# Side-chain changes in a minibinder for a YbjN domain protein

The starting design was a 63-residue minibinder with two helices, modelled against a YbjN domain-containing protein from Corynebacterium. Its first helix lay across the target's sheet, its second ran along the sheet's edge, and its tail rested against the target's helices.

Target: MTQTFAPVDQERIETVLDEFDLKHFRGEDGTTRTAFPGLVVFFQIEDFGFKVSTRWLATARSAEDIQTLRLESNTLNQMMMRIRLHPVVRADGTAVLLIEAPFFTTVGVTDQQLRQMLNFYFSGIHHVAEQMRGHLPHIVDELEA

Starting binder: QKFSEESFAAIADLLEQKLNGDDDDDDDDDIEEEVEIIMMIMKKNKKALKNLLKSSGFKSFLQ

Predicted structure:
């Protein structure tokens, strides 16, 4: 059995997305992007490997909702491996959620390891979205038709 | 290729606005084009995400 063992580049990520039957494109900055209902996902090639960044598309607008977002983000950050949640307060005072994970791949990874990394990440961001739906259902109801 | 955090934020902000039905006159045609592509991709990936998550037998992202 022959396996690739190499650093990760943009094409290797896109090959895994194709294997997962996930549509994707490269944006104007040349980076690979994909999306799911309520989540937009960006891939960044870095010197250490790659980083995946996701924006959860619900917005917390009241002080109460922003506090709930912050508290639940802190809870999930204590429970999750590698994946980190960053509530971000925008200039207008509302808050949104950024979900990120770095992957340290400079020494090389196999194709199976890369598939596992992306499966791990996609499962994690879906879990985050489901947990946030449980705690902030009204802002999710605004996002969903 | 070079990731831009400002571009990511602008795209995500516009996408949120469009999903909420808020259709303002927006002068940034390049960002609007990407947002339309992303909305199409969201629809196309819905079934594939479900299938991917069905094959996940264990929540390895939890401690």
């Amino acid at each position: 059995m022959t396996q690739t063992f190499a650093p990760v580049d943009q094409e290797r990520i896109e090959t895994v997305l194709d294997e997962f039957d996930l549509k994707h494109f490269r944006g104007e900055d040349g980076t690979t992007r994909t999306a799911f209902p309520g989540l937009v996902v960006f891939f960044q090639i870095e010197d250490f490997g790659f980083k995946v960044s996701t924006r959860w598309l619900a917005t917390a607008r009241s002080a109460e909702d922003i506090q709930t977002l912050r508290l639940e983000s802190n809870t999930l950050n204590q429970m999750m491996m590698r994946i980190r949640l960053h509530p971000v307060v925008r200039a207008d005072g509302t808050a949104v959620l950024l979900i990120e994970a770095p992957f340290f791949t400079t020494v090389g990874v196999t194709d199976q390891q890369l598939r596992q990394m992306l499966n791990f990440y996609f499962s994690g961001i879906h879990h985050v979205a489901e947990q946030m739906r449980g705690h902030l259902p009204h802002i999710v109801d605004e996002l969903e038709a | 290729q070079k990731f831009s955090e400002e571009s990511f934020a602008a795209i995500a902000d516009l996408l949120e606005q469009k999903l909420n039905g808020d259709d303002d006159d927006d002068d940034d045609d390049d960002i609007e084009e990407e947002v339309e592509i992303i909305m199409m991709i969201m629809k196309k990936n819905k079934k594939a995400l479900k299938n991917l998550l069905k094959s996940s037998g264990f929540k390895s992202f939890l401690q």

All structures and outcomes here were computed, and none was checked by experiment. Each variant was built from the reference, the best design up to that point, and compared with it.

## Phe3Met, Glu16Leu and Phe61Met

The first variant had methionine in place of Phe3 and Phe61, and leucine in place of Glu16. Phe3 had touched the target's Thr31, Phe42 and Gln44, Glu16 had paired with three target arginines, and Phe61 had nestled among five residues, including the target's Met80, Phe120 and His127.

Predicted affinity fell. Both methionines made fewer contacts, and Leu16 touched the target's Leu57 but could form no salt bridges. Any of these losses may have contributed.

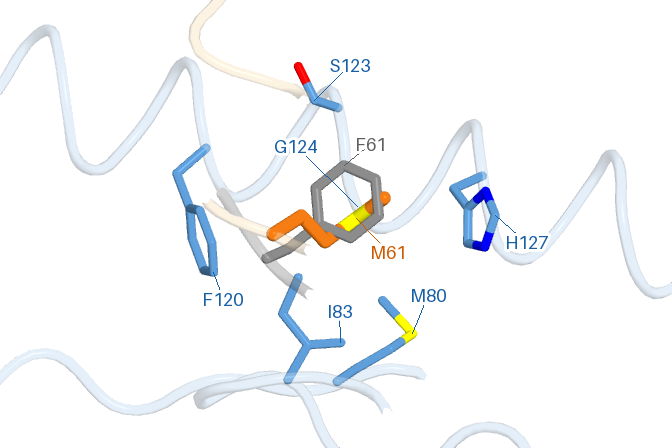
Phe61Met near the target's Met80, Phe120 and His127, with the old side chain gray, the new one orange and target residues blue. These views use one predicted model apiece and draw its polar contacts as dashes; the text goes by what most predictions agree on, which may be fewer bonds.

## Phe8Arg, Phe61Leu and Leu62Thr

Next came arginine in place of Phe8, leucine in place of Phe61 and threonine in place of Leu62. Phe8 had covered the target's sheet around Phe42, Phe61 had sat by its Phe120, and Leu62 had only grazed the surface.

Predicted binding was about the same. The binder shifted, and none of the new residues held a steady contact. The contacts do not explain why this cost so little.

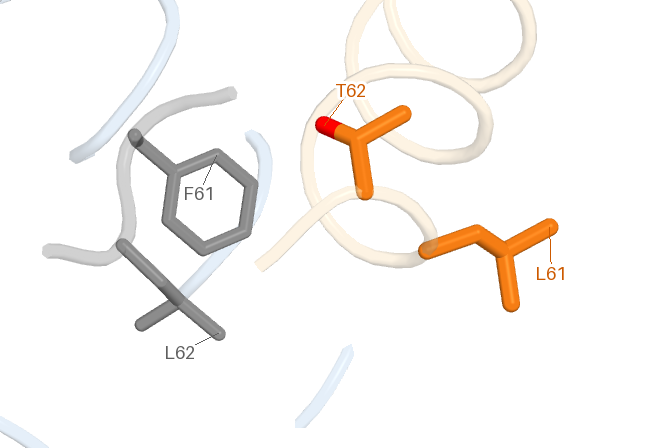
Phe61Leu and Leu62Thr, with the old binder laid onto the new pose and no target residue close enough to draw.

## Leu19Met and Asn20Arg

At the end of the first helix, methionine went in place of Leu19, which had touched the target's Leu143, and arginine in place of Asn20, which had brushed its Glu142 and Leu143.

The pair came out ahead in the prediction and became the reference. Met19 kept the Leu143 contact, while Arg20 reached the target's Glu142. That acidic neighbour may have suited arginine despite the target's nearby Arg61, though neither substitution was tested alone.

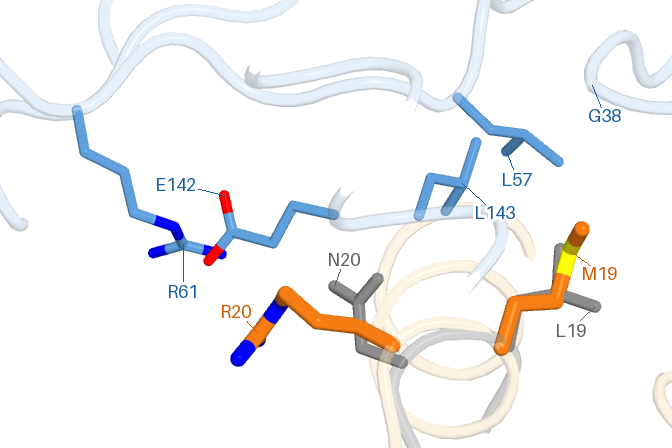
Leu19Met and Asn20Arg near the target's Arg61, Glu142 and Leu143.

## Asn45Tyr, Leu49Met and Ser60Tyr

This variant carried tyrosine in place of Asn45 and Ser60, and methionine in place of Leu49. Asn45 had hydrogen-bonded to the target's Thr34 and the backbone of its Lys23 and Ala35. Leu49 and Ser60 had touched the target's Phe36 and Phe120, respectively.

The modelled interaction got weaker. Tyr45 bonded to the target's backbone at Asp21 and Lys23 but lost Thr34 and Ala35, perhaps because a ring fitted poorly where a small amide had sat. Met49 moved to the target's Pro37, and Tyr60 found no lasting partner.

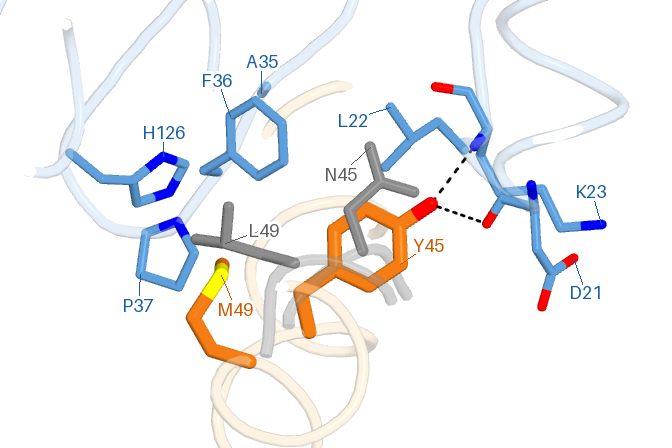
Asn45Tyr and Leu49Met near the target's Asp21, Lys23, Phe36 and Pro37.

## Asp30Ser and Glu34Trp

Serine went in place of Asp30, which had lain near the target's like-charged Glu28. Tryptophan went in place of Glu34, which had touched the target's Phe25 and formed a salt bridge with its Arg33.

This was a poorer predicted binder. Ser30 made no steady contact, and Trp34 lay against the target's Phe25, Gly27 and Glu28. The extra packing probably failed to repay the lost salt bridge.

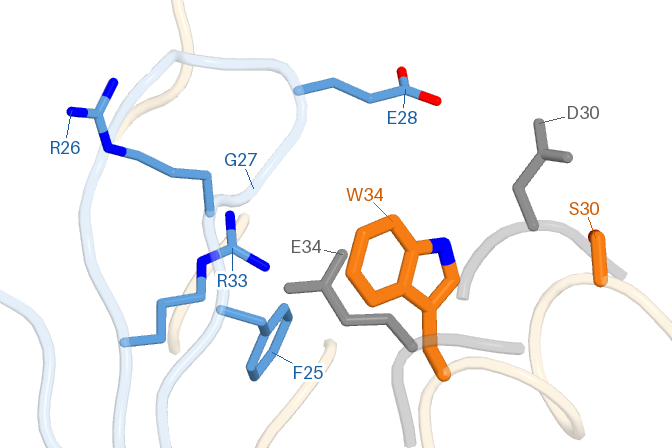
Glu34Trp and Asp30Ser near the target's Phe25, Glu28 and Arg33.

## Ser4Asp and Ile38Met

Here the binder had aspartate in place of Ser4, which had skimmed the target's Asp29, and methionine in place of Ile38, which had rested on its Phe25 and Val40.

The variant came out behind in the prediction. Met38 left that hydrophobic pair for the target's Arg33, and Asp4 put a negative charge near Asp29. Either could have hurt.

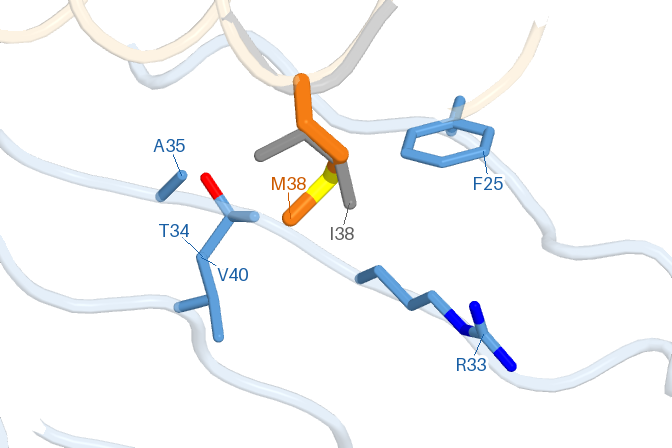
Ile38Met near the target's Phe25, Arg33 and Val40.

## Ile38Thr, Ser56Ala and Gln63Lys

The substitutions were threonine in place of Ile38, alanine in place of Ser56 and lysine in place of Gln63. Ile38 had contacted the target's Phe25 and Val40, Ser56 had hydrogen-bonded to its Asn119 and Ser123, and Gln63 had lain along its Met79 to Met81.

Predicted affinity held steady. Thr38 retained Val40, and Ala56 lost the hydrogen bonds. Lys63 kept a backbone bond to the target's Met79 and added one to its Gln78, possibly offsetting the losses.

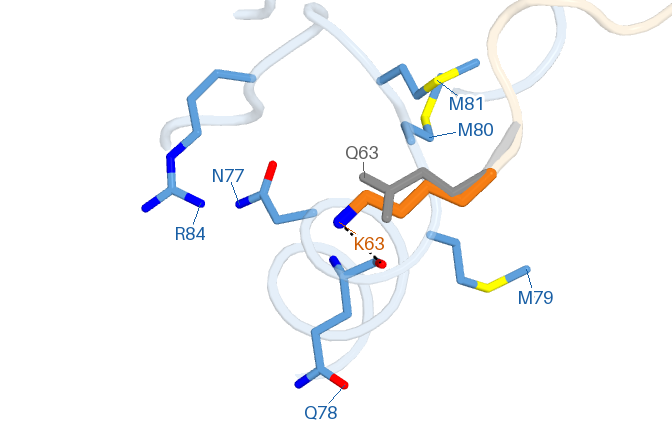
Gln63Lys beside the target's Gln78, Met79 and Met80.

## Arg20Tyr and Asn45Tyr

Tyrosine went in place of both Arg20, which had touched the target's Glu142, and Asn45, with its three hydrogen-bond partners.

Predicted binding was far weaker. Tyr20 gained bonds to the target's backbone at Thr59 and Ile139, but Tyr45 had no stable contact, and the binder's Ile41 lost the target's His24 and Thr34. Disruption around position 45 seemed the likelier cause.

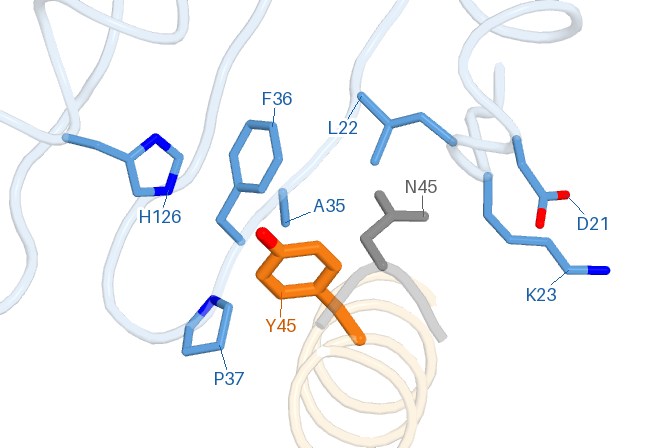
Asn45Tyr near the target's Lys23, Ala35 and Phe36.

## Gln1Leu and Asn45Met

This variant had leucine in place of Gln1, which had grazed the target's Asp29, and methionine in place of Asn45, which had bridged its Lys23, Thr34 and Ala35.

Predicted affinity fell sharply. Leu1 touched the target's Gly30. Met45 still packed against its Leu22, Ala35 and Phe36 but made no hydrogen bonds, suggesting that hydrophobic contact could not stand in for the amide.

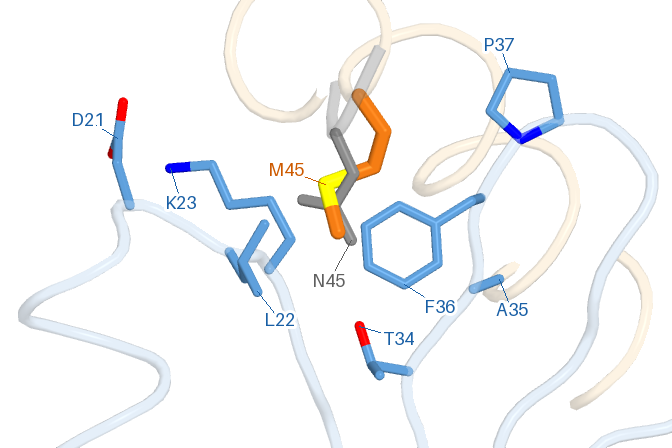
Asn45Met near the target's Leu22, Thr34, Ala35 and Phe36.

## Glu16Lys, Ile41Phe and Asn45Gly

Lysine went in place of Glu16, phenylalanine in place of Ile41 and glycine in place of Asn45. Glu16 had bonded to the target's Thr59 and Arg61. Ile41 had fitted against its Lys23 to Phe25, Thr34 and Ala35, beside Asn45's hydrogen bonds.

The variant came out far behind in the prediction, with no reliable placement on the target. Charge reversal, crowding and the missing amide were all plausible causes, but could not be separated.

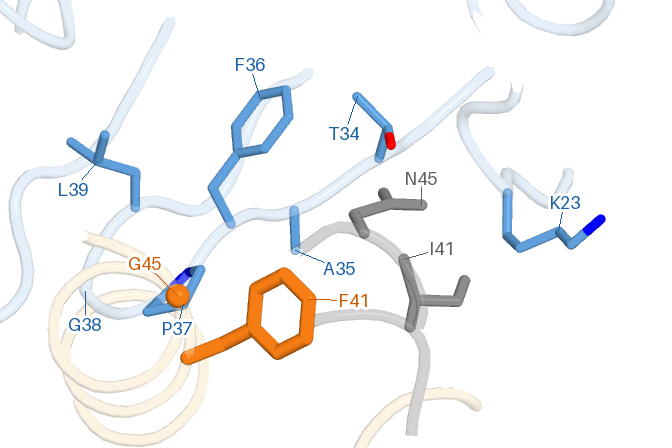
Ile41Phe and Asn45Gly, laid onto the earlier design's pose, near the target's Lys23, Thr34 and Ala35.

## Ser4Asn, Asp30Gly and Leu62Val

The binder received asparagine in place of Ser4, glycine in place of Asp30 and valine in place of Leu62. The old residues had sat loosely near the target's Asp29, Glu28 and Met79, respectively.

The modelled interaction was essentially unchanged. Asn4 made a backbone hydrogen bond to Asp29, Gly30 had no steady partner, and Val62 remained peripheral. Removing the like charge near Glu28 brought no evident benefit.

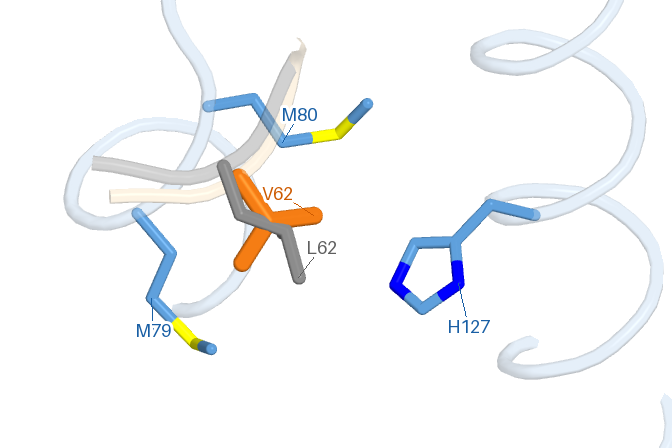
Leu62Val near the target's Met79, Met80 and His127.

## Ser4His, Met42Ile and Leu53Gln

Histidine went in place of Ser4, isoleucine in place of Met42 and glutamine in place of Leu53. Ser4 had brushed the target's Asp29, Met42 had covered its Ala35 to Pro37, and Leu53 had leaned on its Ser123 and His126.

Predicted binding stayed level. Ile42 preserved all three contacts, and His4 hydrogen-bonded to Asp29, while Gln53 largely let go. Gains and losses may have cancelled.

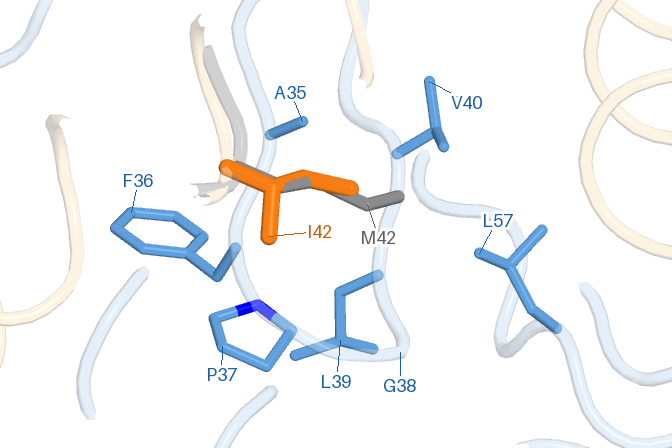
Met42Ile beside the target's Ala35, Phe36 and Pro37.

## Asp30Glu and Met42Ala

This variant had glutamate in place of Asp30, near the target's Glu28, and alanine in place of Met42, which had spanned its Ala35 to Pro37.

It was a comparable predicted binder. Glu30 kept the like-charge pairing, and Ala42 still reached Ala35 and Phe36, so a long side chain seemed unnecessary there.

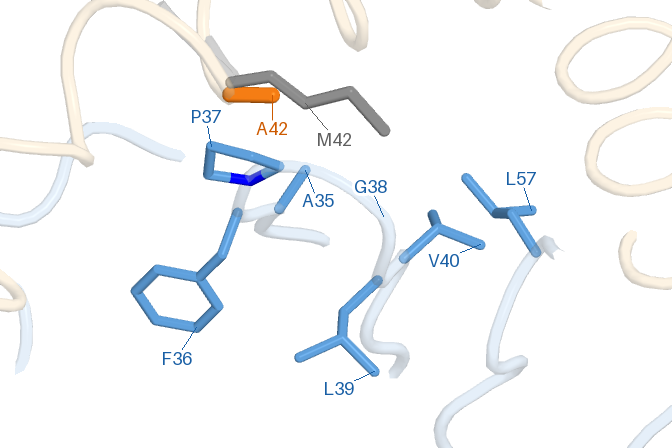
Met42Ala beside the target's Ala35, Phe36 and Pro37.

## Gln1Ser, Phe8Met and Leu14Ala

Serine went in place of Gln1, methionine in place of Phe8 and alanine in place of Leu14. Gln1 had skimmed the target's Asp29, Phe8 had covered its Phe42, Ser53 to Arg55 and Leu98, and Leu14 had lacked a steady partner.

Predicted affinity rose, making this the new reference. Met8 kept only Phe42 and Ser53, while Ser1 and Ala14 contributed little direct contact. However, the binder's Ser4 gained a hydrogen bond to the target's Gln44, and its Glu5 a salt bridge to the target's Lys51. The helix may have settled differently, though no single substitution could be credited.

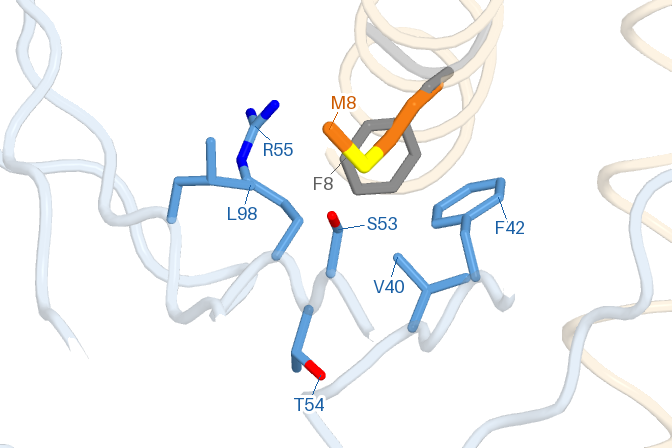
Phe8Met near the target's Phe42, Ser53 and Arg55.

## Lys44Glu and Ala48Ser

Next came glutamate in place of Lys44, which had touched the target's Lys23, and serine in place of Ala48, which had touched its Asp21.

Predicted binding hardly moved. Ser48 hydrogen-bonded to Asp21, and Glu44 lay against Lys23 without forming a salt bridge. The binder's Glu5 lost its salt bridge, perhaps cancelling any gain.

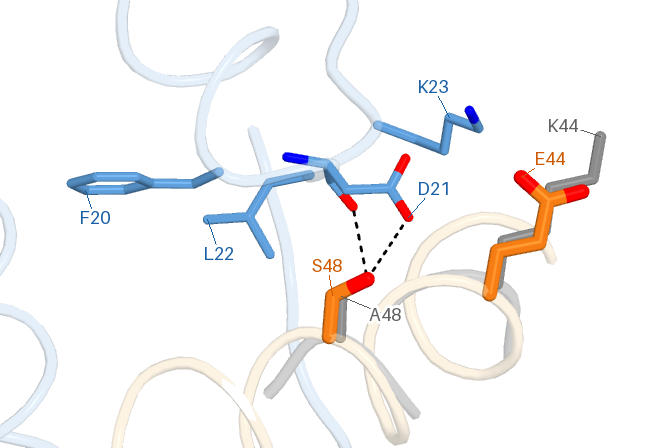
Ala48Ser and Lys44Glu near the target's Asp21 and Lys23.

## Ile38Leu and Lys44Glu

Leucine went in place of Ile38, on the target's Phe25 and Val40, and glutamate in place of Lys44, beside its Lys23.

The variant tied with the reference in the prediction. Both residues kept their predecessors' partners, as might be expected of leucine, a close match for isoleucine in size and chemistry.

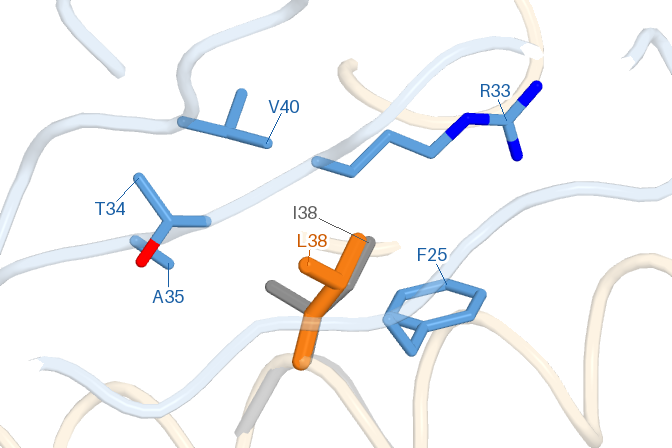
Ile38Leu near the target's Phe25 and Val40.

## What the target wants from a binder

The best design carried Gln1Ser, Phe8Met, Leu14Ala, Leu19Met and Asn20Arg. It was a better predicted binder than the start, with a confidently modelled interface.

Final binder: SKFSEESMAAIADALEQKMRGDDDDDDDDDIEEEVEIIMMIMKKNKKALKNLLKSSGFKSFLQ

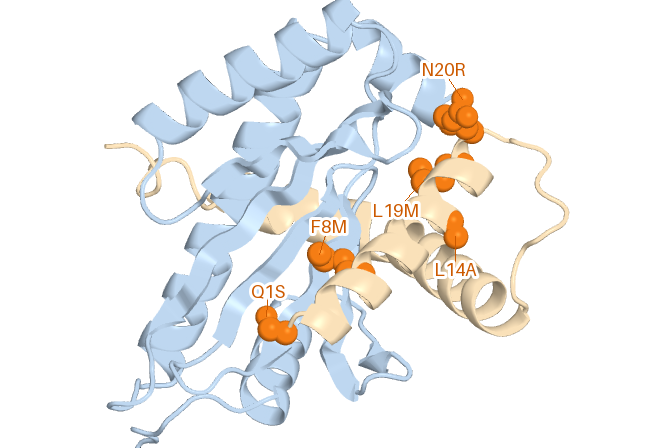
The final complex, with the target pale blue, the binder pale orange and side chains that differ from the start as orange spheres.

The predictions most consistently favored keeping the binder's Asn45, whose amide bonded to the target's Lys23, Thr34 and Ala35. Every variant with tyrosine, methionine or glycine there fell behind, although each carried other substitutions.

They also favored acidic residues at binder positions 16 and 34, facing target arginines, and hydrophobic packing from Ile41 and from position 38, where all tolerated residues kept the target's Val40. Methionine at 8 and 19 and arginine at 20 belonged to the improved combinations. Phe61 made broad contacts, but the evidence that it was needed was mixed.

Binder positions 30, 42, 44 and 62 appeared permissive. The changes to avoid, on these predictions, were those that traded the hydrogen bonds at 45 or the salt bridges at 16 and 34 for hydrophobic bulk.